# Editing a nanobody against a Limosilactobacillus lipoprotein

The target is a lipoprotein from Limosilactobacillus.

Target sequence: MIIIAGCQNRQSVKVAYQNANQVQTALNQNKQLNGKYVKIKVTSVVTNDNYGYVMKSNDDDQQLRFVSKEKPKVKSGQTVTLKISSVEGNLGTYIIRYRNLTIN

Starting nanobody, numbered sequentially along the chain: EVQLQASGGGLVQAGGSLRLSCAASRSNIENSNNGWYRQAPGKQRELVASIRRNDFIFYPDSVKGRFAISRDNAENTVYLQMNSLKPEDTAVYYCNTTERLVNQFWGQGTQVTVSS

Modelled complex:
């Protein structure tokens, strides 16, 4: 009897927003994004004394900042999927905490 | 606490212009982030312009090139110049001052109505 170890696709979540522009638009409209999965292309990762590690996804300046205390295992140019935990900010500038980061 | 007085709304024909003002008290707008939202009946409130304390400015595509935000620190007032107005710009416009990303203060709305 051969026991076949299951190889299952664990990446079967419904992604609510397919790119950073969709996330930005929804936040500019005050939509609630907590708990939703989003797909973004990471343009850079930097450090900040207050937030730890900051993934940027849009143009260099001013839109979305995805923050974590632990260094994300991601390189510039990669597309990731993540689950939004919380959002703070307004007026086009948002600090987003997340979990379940996966490389696409 | 912080009080915001929005004014300058009114009725205007399509293609026209209006200038909204948001006068602040008990807050120094130079050290805050400021902006304008709008809300049409039955729709979500949406951001239309912002200016941060470092003078970085943001516009969504729907108004970029037509609206201009500015501030006068001596008058403690934020302005929204609205040009080339379209009927879809009809909404109540609200100014917002946000301190330290989290302490939000809202003005009372001013109605803008754009007739075709």
């Amino acid at each position: 009897m051969i026991i076949i170890a299951g190889c299952q696709n664990r990446q079967s979540v419904k992604v609510a927003y397919q790119n950073a522009n969709q996330v930005q638009t929804a936040l500019n409209q005050n939509k609630q994004l907590n708990g939703k999965y989003v797909k973004i292309k990471v343009t850079s990762v930097v450090t900040n004394d207050n937030y730890g590690y900051v993934m940027k996804s849009n143009d260099d300046d001013q839109q979305l900042r995805f923050v974590s205390k632990e260094k994300p295992k991601v390189k510039s140019g990669q597309t990731v999927t993540l689950k939004i935990s919380s959002v703070e900010g307004n007026l086009g500038t948002y600090i987003i905490r997340y979990r379940n980061l996966t490389i696409n | 606490e912080v009080q915001l007085q929005a004014s300058g709304g009114g009725l205007v024909q399509a293609g026209g212009s209006l200038r909204l003002s948001c006068a602040a008290s008990r807050s120094n707008i130079e050290n805050s982030n400021n902006g304008w939202y709008r809300q049409a009946p039955g729709k979500q409130r949406e951001l239309v312009a912002s200016i941060r304390r470092n003078d970085f400015i943001f516009y969504p595509d729907s108004v970029k090139g037509r609206f201009a935000i500015s501030r006068d620190n001596a008058e403690n007032t934020v302005y929204l110049q609205m040009n080339s107005l379209k009927p879809e710009d009809t909404a109540v416009y609200y100014c917002n001052t946000t301190e330290r990303l989290v302490n939000q203060f809202w003005g009372q709305g001013t109605q803008v109505t754009v007739s075709s």

Every structure and binding effect described here is computed, not measured.

## Mutant 1

Q: What happens with histidine in place of Arg52 and glutamine in place of Thr98?

A: The binder's Arg52, in CDR2, hydrogen-bonds to the target's Thr93 and Gln62 backbone, while Thr98, in CDR3, bonds to target Asn90. The mutant ranks far worse than the starting design, the running best. No reliable pose emerges. Changing side-chain lengths may disrupt those bonds, but either edit could be responsible.

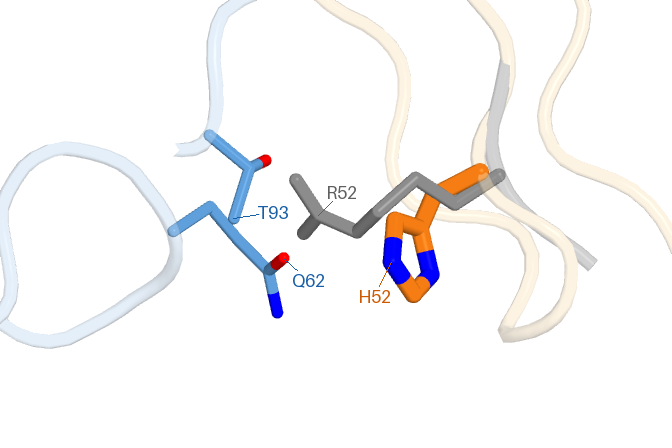
Histidine in place of Arg52 near target Gln62 and Thr93, with the old side chain gray, the new one orange and target residues blue. These views use one predicted model apiece and draw its polar contacts as dashes; the discussion ignores those that don't recur across predictions.

## Mutant 2

Q: How do valine in place of Thr98 and arginine in place of Gln104 fare?

A: Both original CDR3 residues hydrogen-bond to the target's Asn90 and rest against it. Predicted affinity is far lower, and the binder's placement becomes uncertain. Valine lacks threonine's hydroxyl, and arginine's side chain cannot accept a hydrogen bond, so Asn90 may be left without suitable partners.

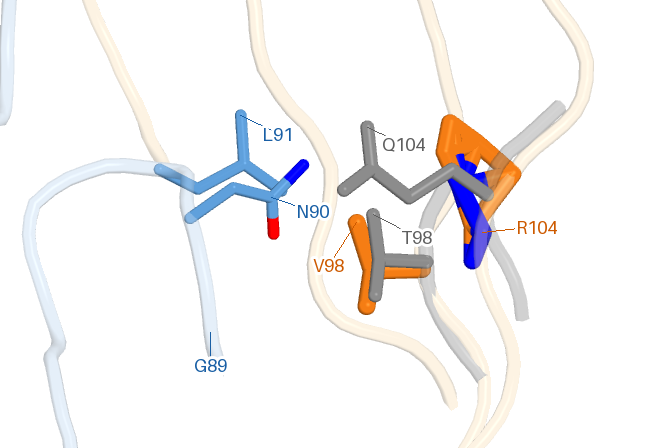
Valine in place of Thr98 and arginine in place of Gln104, overlaid on the earlier pose near target Asn90.

## Mutant 3

Q: What does tyrosine in place of Asn34 do?

A: The binder's Asn34, in CDR1, only grazes the target's Leu91. This edit is expected to hurt a great deal, and it yields no dependable pose. So light a contact explains little, though the asparagine may help shape the binder's surface around Leu91.

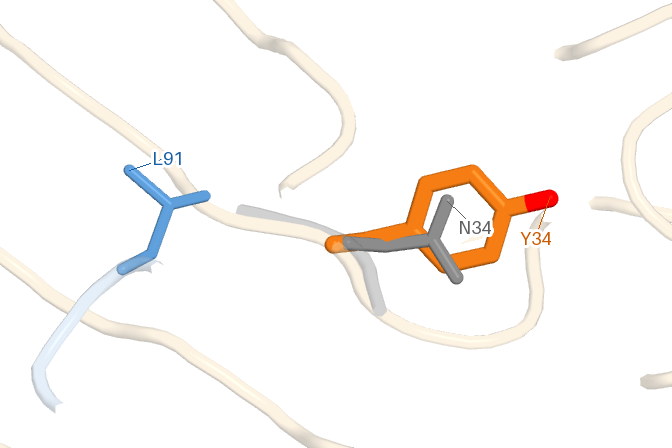
Tyrosine in place of Asn34, beside target Leu91.

## Mutant 4

Q: What about aspartate in place of Asn54 and glutamate in place of Phe58?

A: In the binder's CDR2, Asn54 makes no lasting contact, and Phe58 leans on the target's Asn28. The pair ranks far lower, with no convincing placement. Both edits add negative charge to a region facing the target's Asp60 and Asp61, so repulsion is plausible, as is the loss of nonpolar packing.

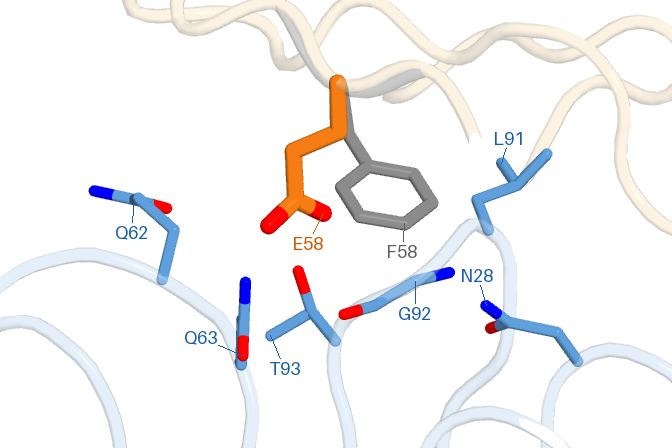
Glutamate in place of Phe58, overlaid on the earlier pose near target Asn28, Gln63 and Gly92.

## Mutant 5

Q: How does leucine in place of Phe58 compare?

A: Here the ring that rests on the target's Asn28 is all that changes. The mutant ranks better and becomes the running best. Leu58 sits against target Asp61 and Gly92 instead, and the backbone of binder Arg45 gains a hydrogen bond to target Asn30. A smaller, flexible nonpolar side chain probably fits more closely against the glycine.

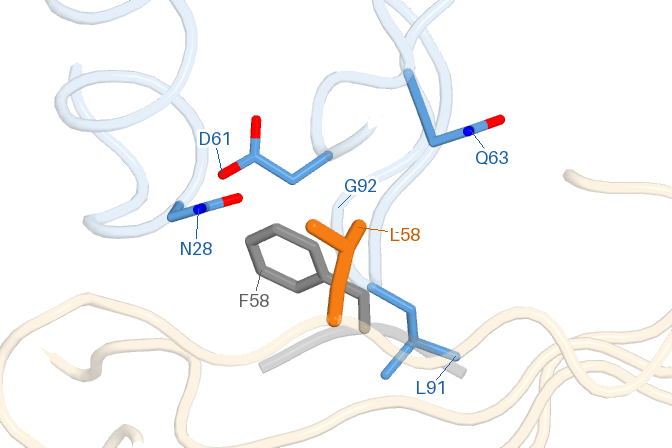
Leucine in place of Phe58, with target Asn28, Asp61 and Gly92.

## Mutant 6

Q: What follows from histidine in place of Leu58?

A: The binder's Leu58 lies against the target's Asp61 and Gly92. Predicted affinity is much lower than for the running best, and no pose can be trusted. Histidine brings back a flat ring and adds polar nitrogens, which may be costly to bury here.

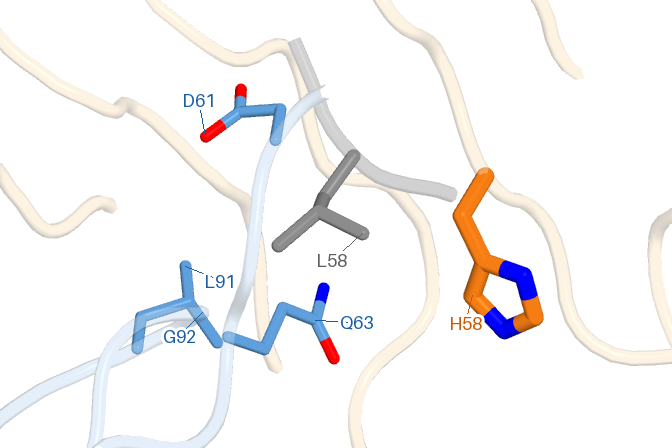
Histidine in place of Leu58, near target Asp61 and Gly92.

## Mutant 7

Q: Where do isoleucine in place of Leu58 and arginine in place of Asn96 lead?

A: Binder Leu58 touches target Asp61 and Gly92, while Asn96, in CDR3, hydrogen-bonds to target Asn90 and contacts Leu91. This mutant ranks worse. Ile58 keeps only Gly92, and Arg96 merely brushes the target. Binder Gln44 picks up target Gln29, but Thr98 and Gln104 lose their bonds to Asn90. The long arginine may push CDR3 away, though its effect cannot be separated from the isoleucine's.

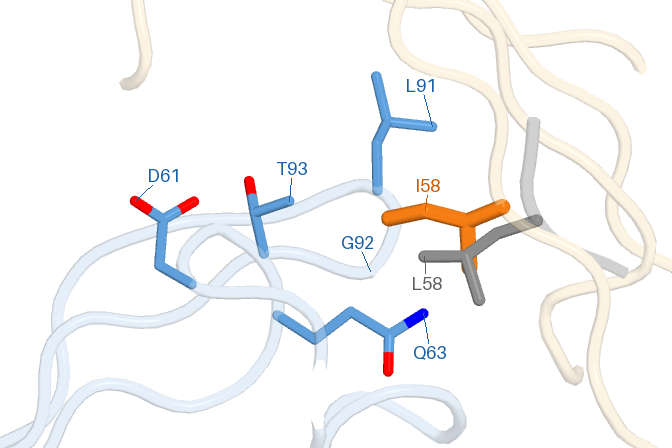
Isoleucine in place of Leu58, near target Asp61 and Gly92.

## Mutant 8

Q: What comes of leucine in place of Arg52 and histidine in place of Phe56?

A: In the running best, Arg52 lies against the target's Thr93 and hydrogen-bonds to it, and Phe56, also in CDR2, touches target Asp61 and Gln63. Predicted affinity is higher, so both edits join Leu58 in the running best.

Leu52 keeps the packing against Thr93. His56 hydrogen-bonds to target Asp60 and nestles against it and Gln62, while binder Leu101 reaches target Gly89. Histidine offers a hydrogen-bond donor that phenylalanine lacks, and leucine may suit threonine's methyl group, but the credit belongs to the pair.

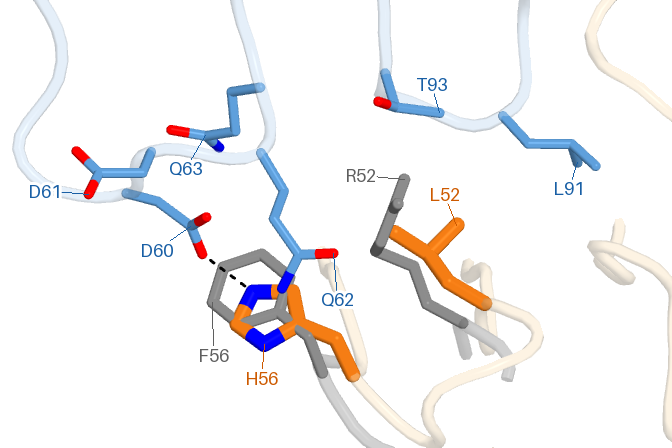
Leucine in place of Arg52 and histidine in place of Phe56, with target Asp60, Gln62 and Thr93.

## Mutant 9

Q: How does the binder take asparagine in place of Leu52 and isoleucine in place of Leu58?

A: Leu52 covers the target's Thr93, and Leu58 now meets target Gln63 and Gly92. Together the edits rank lower. The binder shifts, leaving Asn52 barely reaching target Asp61 and Ile58 against Asn28. New contacts form elsewhere, but binder Leu47 and Ser50 lose their hydrogen bonds to the backbone of target Asn28 and Leu91, respectively. The leucines may help seat the binder so that those bonds can form.

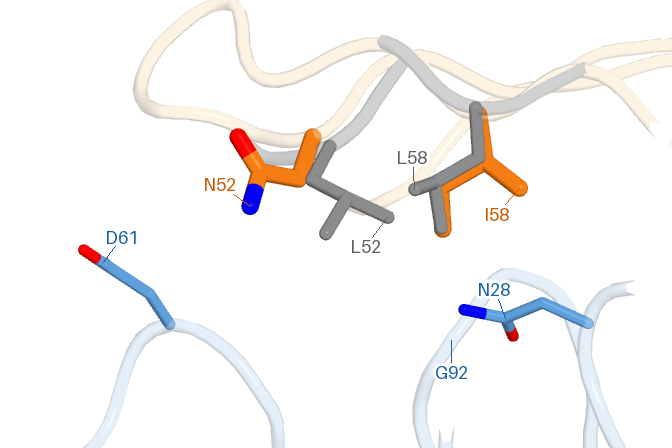
Asparagine in place of Leu52 and isoleucine in place of Leu58, with target Asn28, Asp61 and Gly92.

## Mutant 10

Q: What is the effect of aspartate in place of Asn34?

A: The binder's Asn34 still makes only glancing contact with the target's Leu91. The mutant ranks far worse, and its pose is unresolved. Aspartate is about the size of asparagine, so bulk cannot explain both this result and the tyrosine one. The amide itself may matter, although the contacts do not show how.

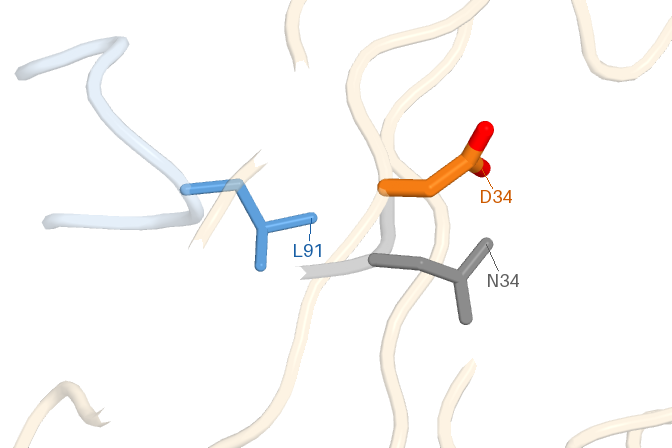
Aspartate in place of Asn34, beside target Leu91.

## Mutant 11

Q: And glutamate in place of Asn33?

A: The binder's Asn33, in CDR1, lightly touches the target's Leu91 and Thr93. The edit is expected to hurt badly. Glu33 forms a salt bridge with target Arg65, but in a shifted pose. Binder Arg100 and Leu101 find new partners, while Leu47 lets go of target Asn28 and Leu58 leaves Gln63. The new contacts apparently cannot make up for those lost.

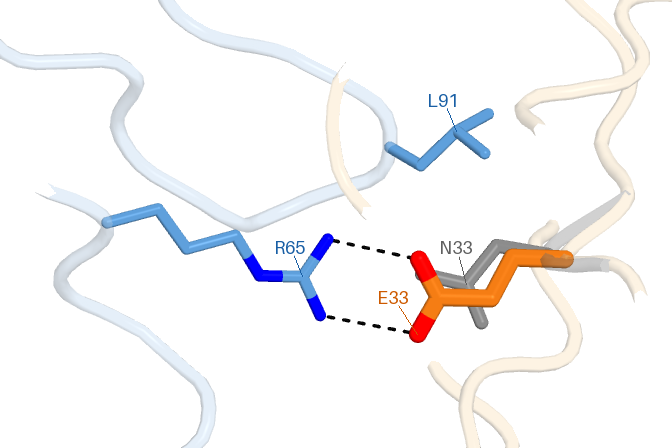
Glutamate in place of Asn33, with target Arg65 and Leu91.

## Mutant 12

Q: What changes with phenylalanine in place of Leu52 and methionine in place of Asn96?

A: In the running best, Leu52 rests on the target's Thr93 and Asn96 on its Leu91. Predicted affinity is far lower. Phe52 touches both target residues and Met96 still meets Leu91, yet binder Thr98 and Gln104 no longer hydrogen-bond to target Asn90. The same loss accompanies arginine at 96, which suggests that a longer side chain here displaces CDR3, though neither edit at 96 is tested alone.

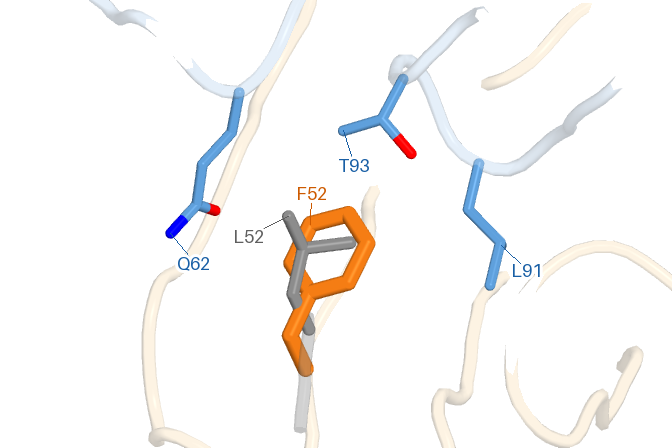
Phenylalanine in place of Leu52, near target Leu91 and Thr93.

## Mutant 13

Q: How does serine in place of Asn33 turn out?

A: The binder's Asn33 just skims the target's Leu91 and Thr93. The mutant ranks much lower, without a credible pose. Since a small neutral replacement and a longer charged one both fare poorly, asparagine may support the shape of CDR1. Its faint contacts do not account for the drop.

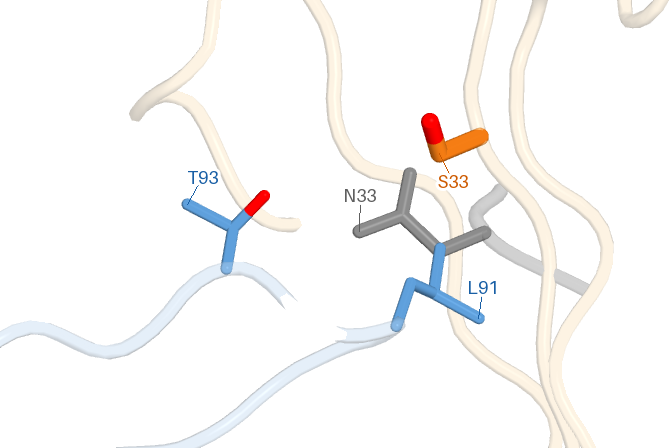
Serine in place of Asn33, near target Leu91 and Thr93.

## Mutant 14

Q: What does serine in place of Asn54 bring?

A: In the running best, Asn54 hydrogen-bonds to the target's Gln62. The mutant ranks about the same, and the running best keeps its asparagine. Ser54 also bonds to Gln62, so either small, neutral polar side chain seems able to do the job.

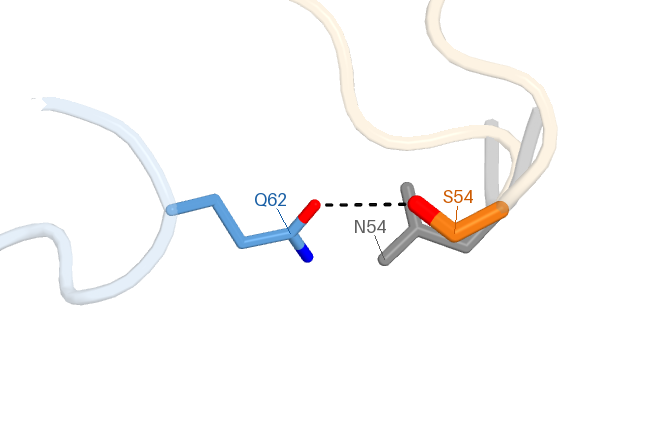
Serine in place of Asn54, beside target Gln62.

## Mutant 15

Q: What results from arginine in place of Leu58 and leucine in place of Gln104?

A: Binder Leu58 sits against target Gln63 and Gly92, and Gln104 hydrogen-bonds to target Asn90. These edits are expected to hurt severely, and the binder finds no clear position. One puts a long, charged side chain where leucine fits, and the other removes a polar partner of Asn90. Either might explain the result.

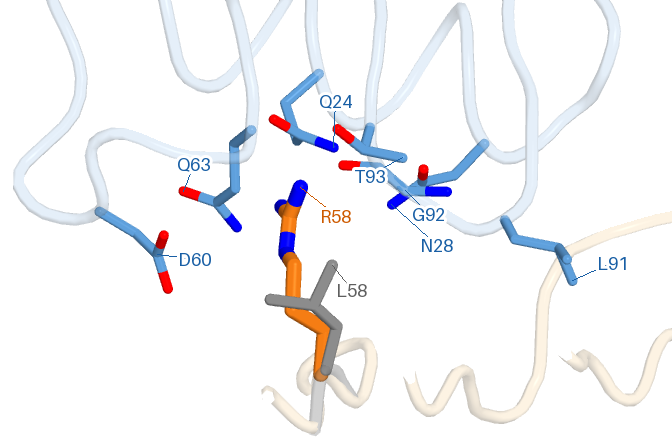
Arginine in place of Leu58, overlaid on the earlier pose near target Gln63 and Gly92.

## Mutant 16

Q: What happens with asparagine in place of both Leu52 and Leu58?

A: These binder leucines contact the target's Thr93, Gln63 and Gly92. The mutant ranks far worse. In a shifted pose, Asn52 hardly touches the target, while Asn58 hydrogen-bonds to target Asn28 and binder Asn33 to Thr93. Meanwhile, binder Leu47, Ser50 and Thr98 lose their bonds to target Asn28, Leu91 and Asn90, respectively. Nonpolar packing from CDR2 again seems to keep the rest aligned.

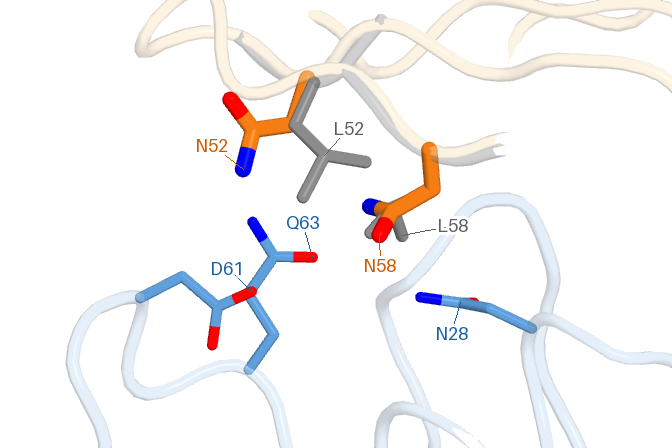
Asparagine in place of Leu52 and Leu58, with target Asn28, Asp61 and Gln63.

## What this target wants

The best design overall is mutant 8, with leucine in place of Arg52, histidine in place of Phe56 and leucine in place of Phe58. It ranks far better than the start, and its predicted interface is moderately confident.

Final sequence: EVQLQASGGGLVQAGGSLRLSCAASRSNIENSNNGWYRQAPGKQRELVASILRNDHILYPDSVKGRFAISRDNAENTVYLQMNSLKPEDTAVYYCNTTERLVNQFWGQGTQVTVSS

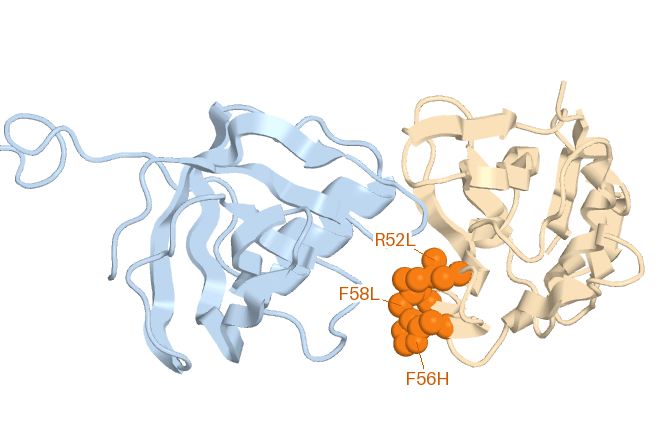
The final complex, with the target pale blue, the binder pale orange and side chains that differ from the start as orange spheres.

The predictions favor a binder that surrounds the target's Leu91. Binder Tyr37, Leu47, Ser50 and Asn96 pack around it, and Tyr37 and Ser50 also bond to its backbone. Leu47 adds a backbone bond to target Asn28. Next door, target Asn90 appears to need neutral hydrogen-bonding partners, supplied by binder Thr98 and Gln104.

In CDR2, the predictions favor leucine at 58, against target Gln63 and Gly92, and the combination of Leu52 over Thr93 with His56 bonding to Asp60. At binder position 54, asparagine or serine serves for target Gln62.

They disfavor polar or charged residues at binder position 58 and the replacements tried for Asn33 and Asn34, however lightly those residues touch. Longer side chains at 96 also look risky, though that evidence comes from paired edits. A new salt bridge or hydrogen bond is not expected to pay off if the binder must shift and give up its hold on the target's backbone.